# Point mutations in a minibinder against MraZ

Target, the transcriptional regulator MraZ from Spirochaetota: MEFYRQYSVTVDDKGRIRLPAEIRKNISGETLVLTKGLEKCLWLYLPEAWEDVSSVTRRKAGAYSSRVHRVVRRVIAPATEVHIDKTGRVKLSLSLMKSVGISKSCYLIGMGQFLELWDEAALDANESEHSSEVQETWEGFAGESSSENSL

Starting binder, 84 residues: SKAKELKIKLFRMIRRNPLFFILNYDLNDDFKKNIRKFIRDFSKGKLSDEEAEKVVLKIIDIIIDDGASDKAMAKIAKELKKIQ

Predicted structure:
């Protein structure tokens, strides 16, 4: 199952976000895995997608490179299972929210097998910082692709 | 056109699941071999396995620091241009 869109969501007084209905109906169970992302954001994984990613670290425990060890400590170790309640809400960890600067107004972004949750100001600043460089790269790709048509 | 196609394939792979890319490069020998081959093919065979390894590790460092962001993709594109 894949998520494709960006949504505006708000964190309520109890530290919860409501999953958009389009996202909720594409989640078959009642749980997600919440963790810190690689950027200044949180990640919400489908449990099966999380297992696919994380299982390799269990088979090779103790044999990690320094790069993998750092990622395991920062992203895998803080991961926790969260329940989707009957109103379609998930409760966020206060400590995880503080670690990435989430307060209230957020974007929820589909990334295929996981969701990213960003404070609005953090994502807006991140995108404006590099938008011209990325646009030039993609425009070069699009120029070549347009001669082949319809992609 | 081939270089463009290969760049797009790599970027899609990374953006879809950056954590998978990082972990499996180190911990999955078949994945490591396939990514090294991809980089060598991108360089039209100019790079040795050792040189391709160095390029992949730079890409992984970018992903660890900047995630699968547009900024990360721009940095990776610059690294690929050096071996084109």
């Amino acid at each position: 199952m894949e998520f494709y869109r960006q949504y505006s969501v708000t964190v309520d007084d109890k530290g919860r976000i409501r999953l958009p209905a389009e996202i909720r109906k594409n989640i078959s169970g009642e749980t997600l895995v919440l963790t810190k992302g690689l950027e200044k954001c949180l990640w919400l994984y489908l449990p099966e997608a999380w297992e696919d990613v994380s299982s390799v670290t269990r088979r090779k425990a103790g044999a990690y490179s320094s790069r993998v060890h750092r990622v395991v400590r920062r992203v895998i170790a803080p991961a926790t299972e969260v329940h989707i309640d009957k109103t379609g809400r998930v409760k966020l960890s206060l400590s995880l929210m503080k670690s990435v600067g989430i307060s209230k107004s957020c974007y929820l972004i589909g990334m295929g097998q996981f969701l990213e949750l960003w404070d609005e100001a953090a994502l807006d600043a991140n995108e404006s910082e590099h938008s011209s460089e990325v646009q030039e790269t993609w425009e070069g790709f699009a120029g070549e692709s347009s001669s082949e048509n319809s992609l | 056109s081939k270089a463009k196609e290969l760049k797009i394939k790599l970027f899609r792979m990374i953006r879809r699941n950056p954590l998978f890319f990082i972990l499996n490069y180190d911990l999955n020998d078949d994945f490591k071999k396939n990514i090294r081959k991809f980089i060598r093919d991108f360089s039209k065979g100019k790079l040795s396995d050792e040189e391709a390894e160095k390029v992949v590790l730079k890409i992984i460092d970018i992903i660890i620091d900047d995630g699968a962001s547009d900024k990360a993709m721009a940095k990776i594109a610059k690294e690929l241009k050096k071996i084109q």

The site combines strand residues, such as the target's Trp43, with several helices. Binder helix 2 lies on a hydrophobic patch that includes the target's Trp43, Trp50, Val53, Val68 and Val75. Binder helix 4 meets the target's Arg67 and Val71, while helices 1 and 5 reach its C-terminal region, from His130 to Glu144.

All structures and binding effects here come from computation, not experiment. Each mutant is compared with the parent sequence, the best design up to that point.

## Asp26→Leu + Ile63→Val

Binding-wise, this mutant is predicted to be improved. In binder helix 2, Asp26 hydrogen-bonds to the target's Ser65 and rests against Val68. Leucine gives up the hydrogen bonds and packs against both Arg67 and Val68 of the target. Binder position 63, in helix 4, only grazes the target's Leu38 with either side chain. A nonpolar residue at 26 plausibly suits its valine neighbour better than a carboxylate does, although neither mutation is tested alone. Both are carried forward.

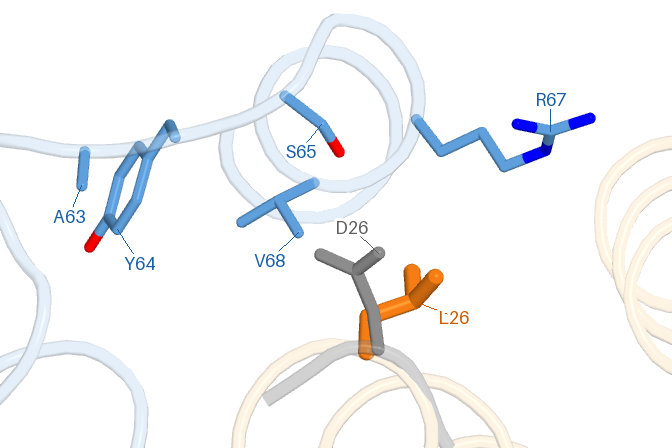
Asp26→Leu near the target's Ser65, Arg67 and Val68, with the old side chain gray, the new one orange and target residues blue. Each close-up shows one of several predicted models, with close polar atoms joined by dashes; the text follows the consensus of the predictions, so the two can differ.

## Arg15→Ala + Asp61→Lys

The predicted change in binding is a large decrease. Binder position 15, in helix 1, is marginal to the target's Met111 and Phe114 before and after. In helix 4, Lys61 loses the salt bridge that Asp61 makes with the target's Arg67, and binder Leu57 also loses contact with that arginine. The charge reversal is the likelier cause, though it is not isolated.

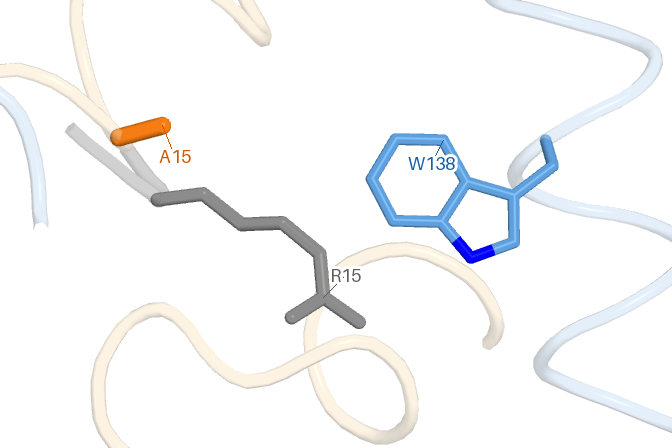
Arg15→Ala with the target's Trp138.

## Ile22→Tyr

Modelling suggests that the binder loses affinity upon this mutation. Ile22, in binder helix 2, only brushes the target's Leu38 and Val71. Tyrosine packs against the target's Arg67 and Val71 and hydrogen-bonds to the Arg67 backbone, while binder Ile64 shifts from the target's Arg67 to Arg70. The added contacts do not explain the loss, but the larger ring may disturb neighbouring packing.

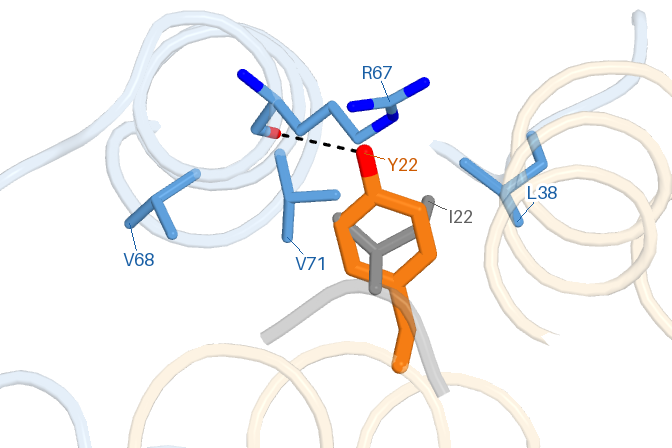
Ile22→Tyr among the target's Leu38, Arg67, Val68 and Val71.

## Gly67→Leu + Ala68→Ile

All told, this mutant is predicted to bind far more weakly. Both positions lie in the binder loop between helices 4 and 5, where Gly67 lightly touches the target's Leu38 and Glu39 and Ala68 has no stable contact. The mutant cannot be placed reliably on the target, so its contacts are unknown. Bulky side chains may be incompatible with the shape of this loop.

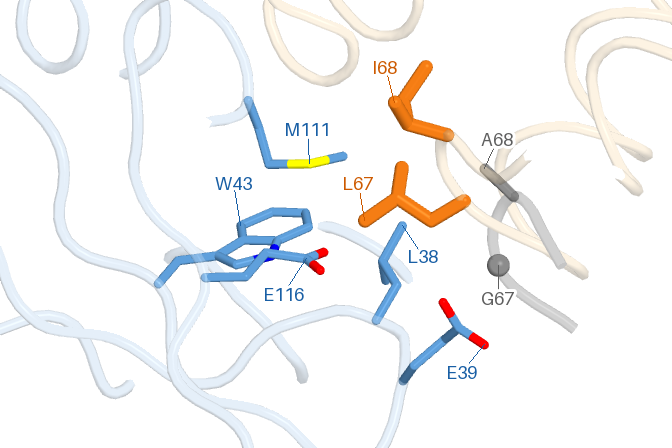
Gly67→Leu + Ala68→Ile with the target's Leu38, Glu39, Trp43, Met111 and Glu116.

## Ile8→Val

In binding terms, this mutant is predicted to be essentially unchanged. Ile8, in binder helix 1, has no persistent target contact in this parent, and valine merely skims the target's Glu144. Removing one carbon here appears to cost little. The parent sequence is retained.

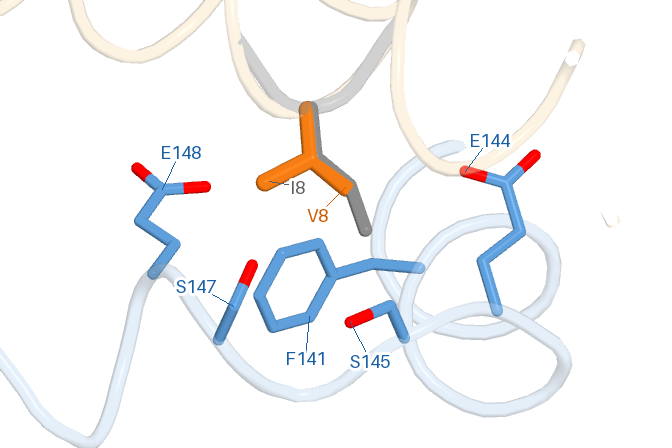
Ile8→Val near the target's Phe141, Glu144 and Glu148, with the old binder superposed on the new pose.

## Lys4→Asn

The computed change in binding is negligible. Lys4, early in binder helix 1, is only in loose contact with the target's Glu144 and Glu148, and asparagine holds no contact. Despite the complementary charges, the lysine seems to contribute little. The mutation is not kept.

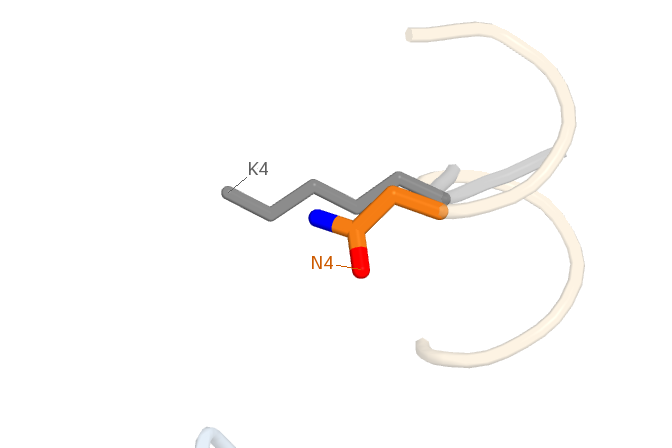
Lys4→Asn, with the old binder superposed on the new pose and no target residue close enough to draw.

## Arg12→Leu

Modelling suggests that the binder retains about the same affinity. Neither side chain at this helix 1 position engages the target consistently, so the added hydrophobicity has no partner. Binder Leu23 gains a contact with the target's Ile76, without evident benefit. The parent sequence stands.

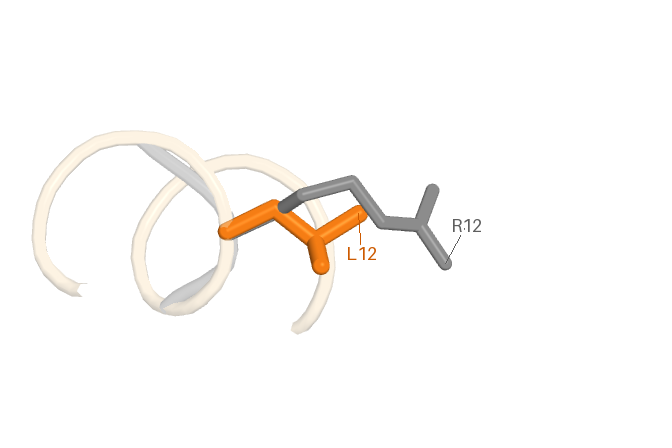
Arg12→Leu, with the old binder overlaid on the new pose and no target residue within drawing range.

## Asp70→Glu

Overall, this mutant is expected to bind much as the parent sequence does. In binder helix 5, Asp70 grazes the target's His130 and Val134, and glutamate grazes only Val134. The longer side chain keeps the charge but finds no new partner, and it is not adopted.

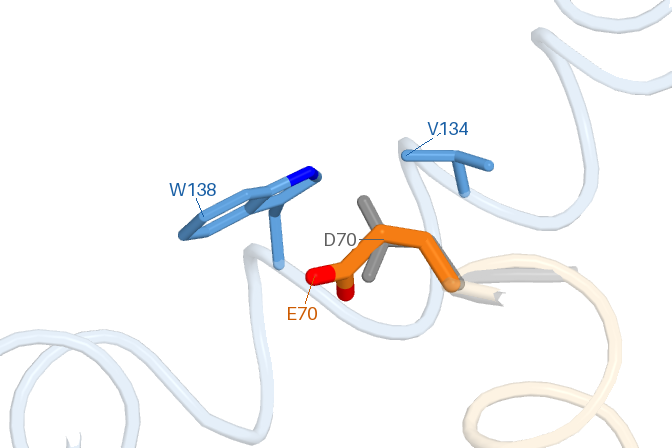
Asp70→Glu near the target's Val134 and Trp138, with the old binder superposed on the new pose.

## Leu19→Val + Leu26→Lys

Binding-wise, this mutant is predicted to be impaired. Leu19, in binder helix 2, sits among the target's Trp43, Tyr45, Trp50, Val53 and Val75. Valine loses Tyr45 and Trp50 and picks up the target's Leu38 and Val71. Binder Lys26 still packs against the target's Val68 but brings a positive charge close to Arg67. Poorer filling of the aromatic pocket, charge repulsion or both could be responsible.

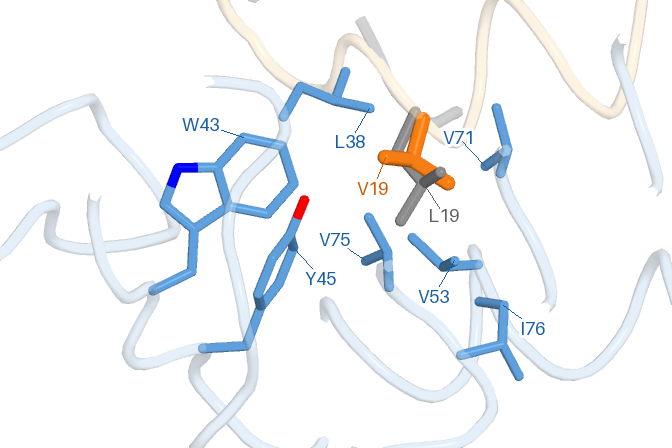
Leu19→Val among the target's Leu38, Trp43, Tyr45, Val53, Val71 and Val75.

## Asn17→Asp

The predicted change in binding is an increase. Asn17, in the binder loop just before helix 2, makes only glancing contact with the target's Gln113 and Phe114. Aspartate forms a hydrogen bond to the target's Tyr45, a strand residue at the rim of the hydrophobic patch. A carboxylate is a good acceptor for a tyrosine hydroxyl, which probably explains the gain. This mutant becomes the parent sequence.

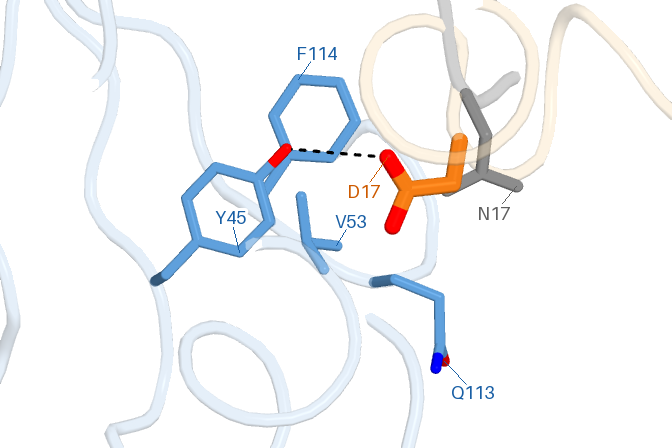
Asn17→Asp with the target's Tyr45, Val53, Gln113 and Phe114.

## Lys7→Met + Ile8→Leu

Modelling suggests that affinity stays about level. In binder helix 1, Met7 trades the lysine's salt bridge with the target's Glu144 for packing against Phe141, and position 8 moves from the target's Phe141 to Trp138. Binder Ser1 gains hydrogen bonds to the target's Glu144, while binder Lys4 gains and Arg15 loses contact with its Trp138. These exchanges appear to cancel, and neither mutation is kept.

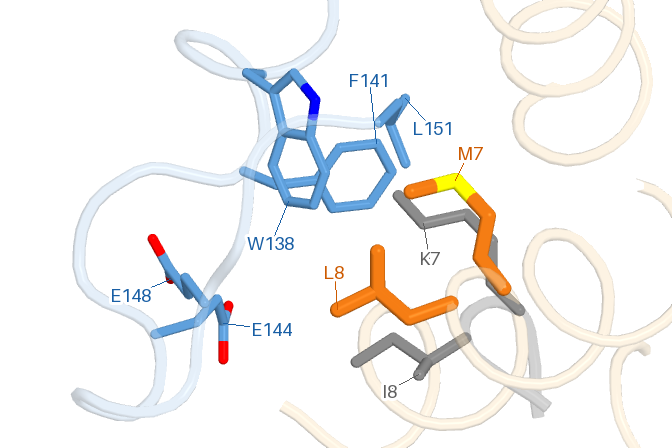
Lys7→Met + Ile8→Leu beside the target's Trp138, Phe141 and Glu144.

## Leu19→Tyr

All told, this mutant is predicted to bind much more weakly. Tyrosine at binder position 19 keeps the target's Trp43, Val53 and Val75, adds Leu38 and Tyr45, and hydrogen-bonds to the Lys36 backbone. However, it loses the target's Trp50, as valine does. Binder Phe20 and Arg15 also lose the target's Val53 and Trp138, respectively. The pocket seems to favor the size and shape of leucine, and a new hydrogen bond does not compensate.

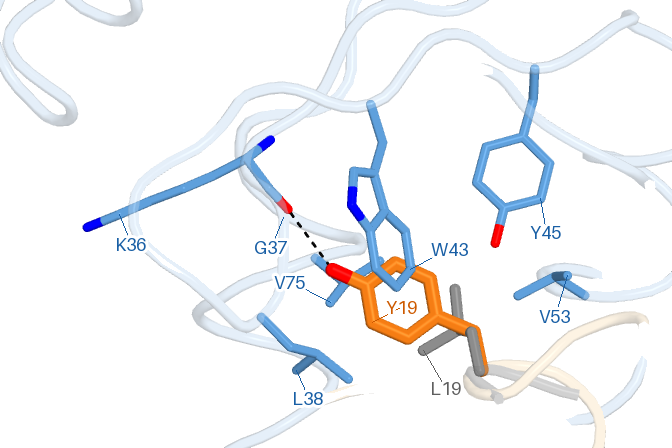
Leu19→Tyr among the target's Lys36, Leu38, Trp43, Tyr45, Val53 and Val75.

## Gly67→Leu + Lys78→His

For binding, this mutant is predicted to be severely impaired. Leu67, in the binder loop, packs against the target's Leu38 and Glu39, which glycine hardly reaches. In helix 5, His78 loses the lysine's salt bridge with the target's Glu133, and binder Lys71 stops packing against the target's His130. Both mutants containing Gly67→Leu fare far worse, suggesting that the loop needs glycine's backbone freedom, but each carries a second mutation that could contribute.

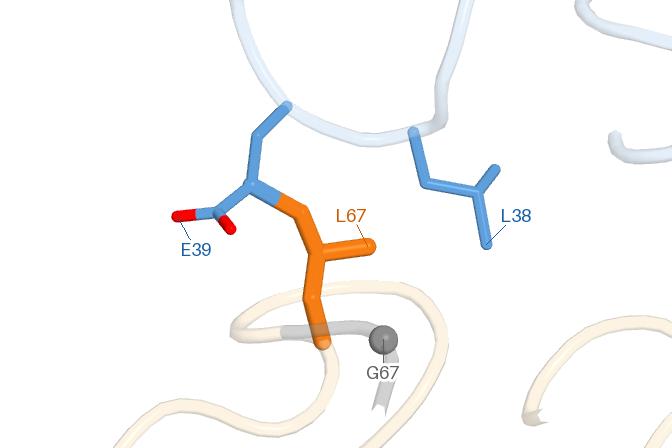
Gly67→Leu beside the target's Leu38 and Glu39.

## Asp61→Leu + Asp66→Glu

The computed change in binding is a steep decrease. Asp61, in binder helix 4, forms salt bridges with the target's Arg67 and Arg70, whereas leucine only packs against Arg67. Binder position 66 stays marginal to the target's Glu39. A new salt bridge from binder Asp65 to the target's Arg70 does not rescue the mutant. Together with the Asp61→Lys result, this points to a need for negative charge at 61, though neither substitution is tested alone.

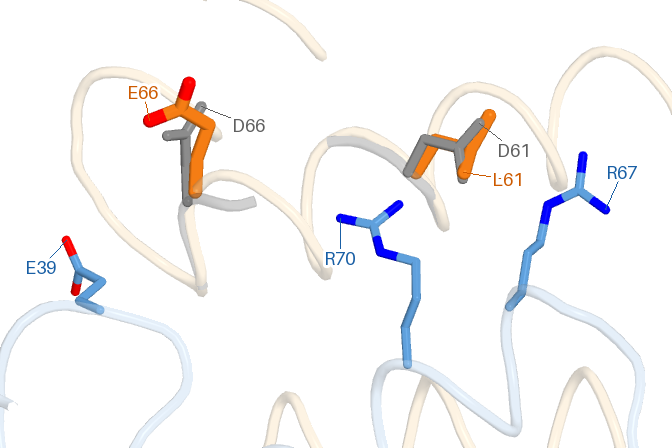
Asp61→Leu + Asp66→Glu with the target's Glu39, Arg67 and Arg70.

## Asn28→Asp

Modelling suggests that the binder keeps roughly its affinity. Position 28, in the binder loop after helix 2, has no lasting target contact as either residue, so the new charge goes unpaired. Binder Lys4 loses its contact with the target's Glu144 at no apparent cost. The parent sequence is retained.

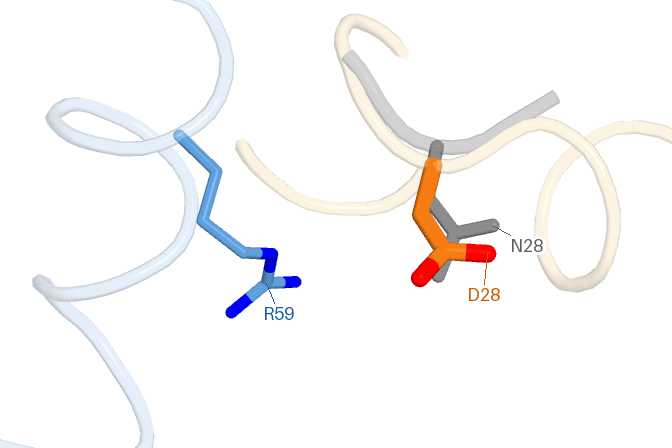
Asn28→Asp with the target's Arg59.

## Lys7→Tyr + Lys71→Ser

On balance, this mutant is expected to bind about as well as the parent sequence. Binder Tyr7 replaces the salt bridge to the target's Glu144 with packing against Trp138 and Phe141, while binder Arg15 loses the target's Trp138. In helix 5, Ser71 still contacts the target's His130 but lacks the lysine's hydrogen bond. Both lysines appear replaceable, and neither mutation is adopted.

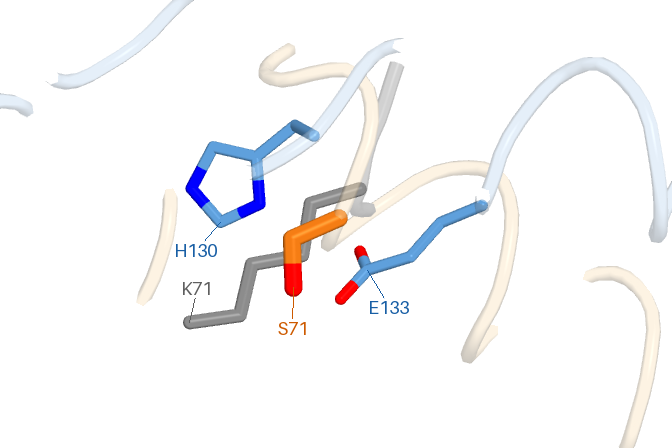
Lys71→Ser near the target's His130 and Glu133.

## Lys7→Phe

Binding-wise, this mutant is predicted to be about the same. Like tyrosine, phenylalanine at binder position 7 exchanges the salt bridge with the target's Glu144 for packing against Trp138 and Phe141. Binder Phe42 and Leu80 also reach the target's Phe141, and binder Phe11 its Leu151, but binder Arg15 and Arg16 lose the target's Trp138 and Gln113. The added hydrophobic contact seems only to offset the losses, and the parent sequence stays.

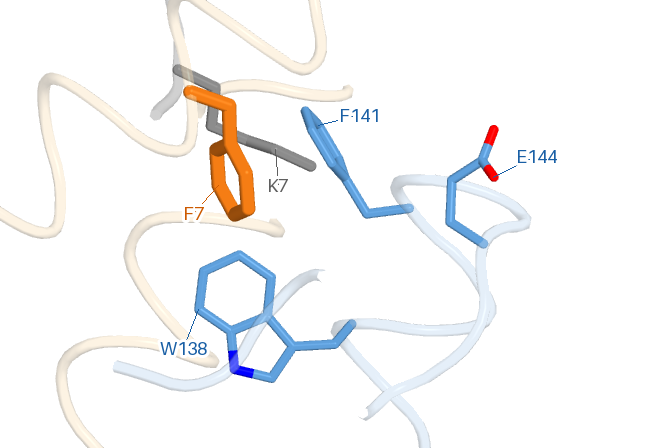
Lys7→Phe beside the target's Trp138, Phe141 and Glu144.

## Final design

The best design carries Asn17→Asp + Asp26→Leu + Ile63→Val. It is predicted to bind better than the starting binder, and its interface is modelled with confidence.

Final sequence: SKAKELKIKLFRMIRRDPLFFILNYLLNDDFKKNIRKFIRDFSKGKLSDEEAEKVVLKIIDIVIDDGASDKAMAKIAKELKKIQ

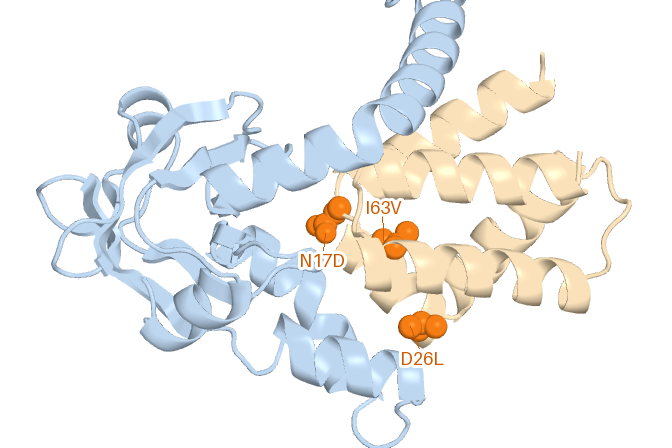
The final complex, with the target pale blue, the binder pale orange and side chains that differ from the start as orange spheres.

## What the predictions favor against MraZ

The predictions favor a nonpolar face on binder helix 2, formed by Pro18, Leu19, Phe20, Leu23, Leu26 and Leu27. Position 19 does best as leucine against the target's Trp43, Trp50, Val53 and Val75. Position 26 appears to prefer a nonpolar side chain beside the target's Arg67 and Val68, although that evidence comes from double mutants.

Acidic binder residues are favored where they have a specific partner: Asp17 for the target's Tyr45 and, by inference, Asp61 for its Arg67 and Arg70. Binder Gly67 and the salt bridge from Lys78 to the target's Glu133 are prudent to keep.

The predictions argue against tyrosine at binder positions 19 and 22 and, less directly, against positive charge near the target's Arg67 or bulk in the loop at binder positions 67 and 68. The substitutions tried at binder positions 4, 7, 8, 12, 28, 70 and 71 leave predicted binding about level, and extra hydrophobic packing on the target's Trp138 and Phe141 brings no clear gain.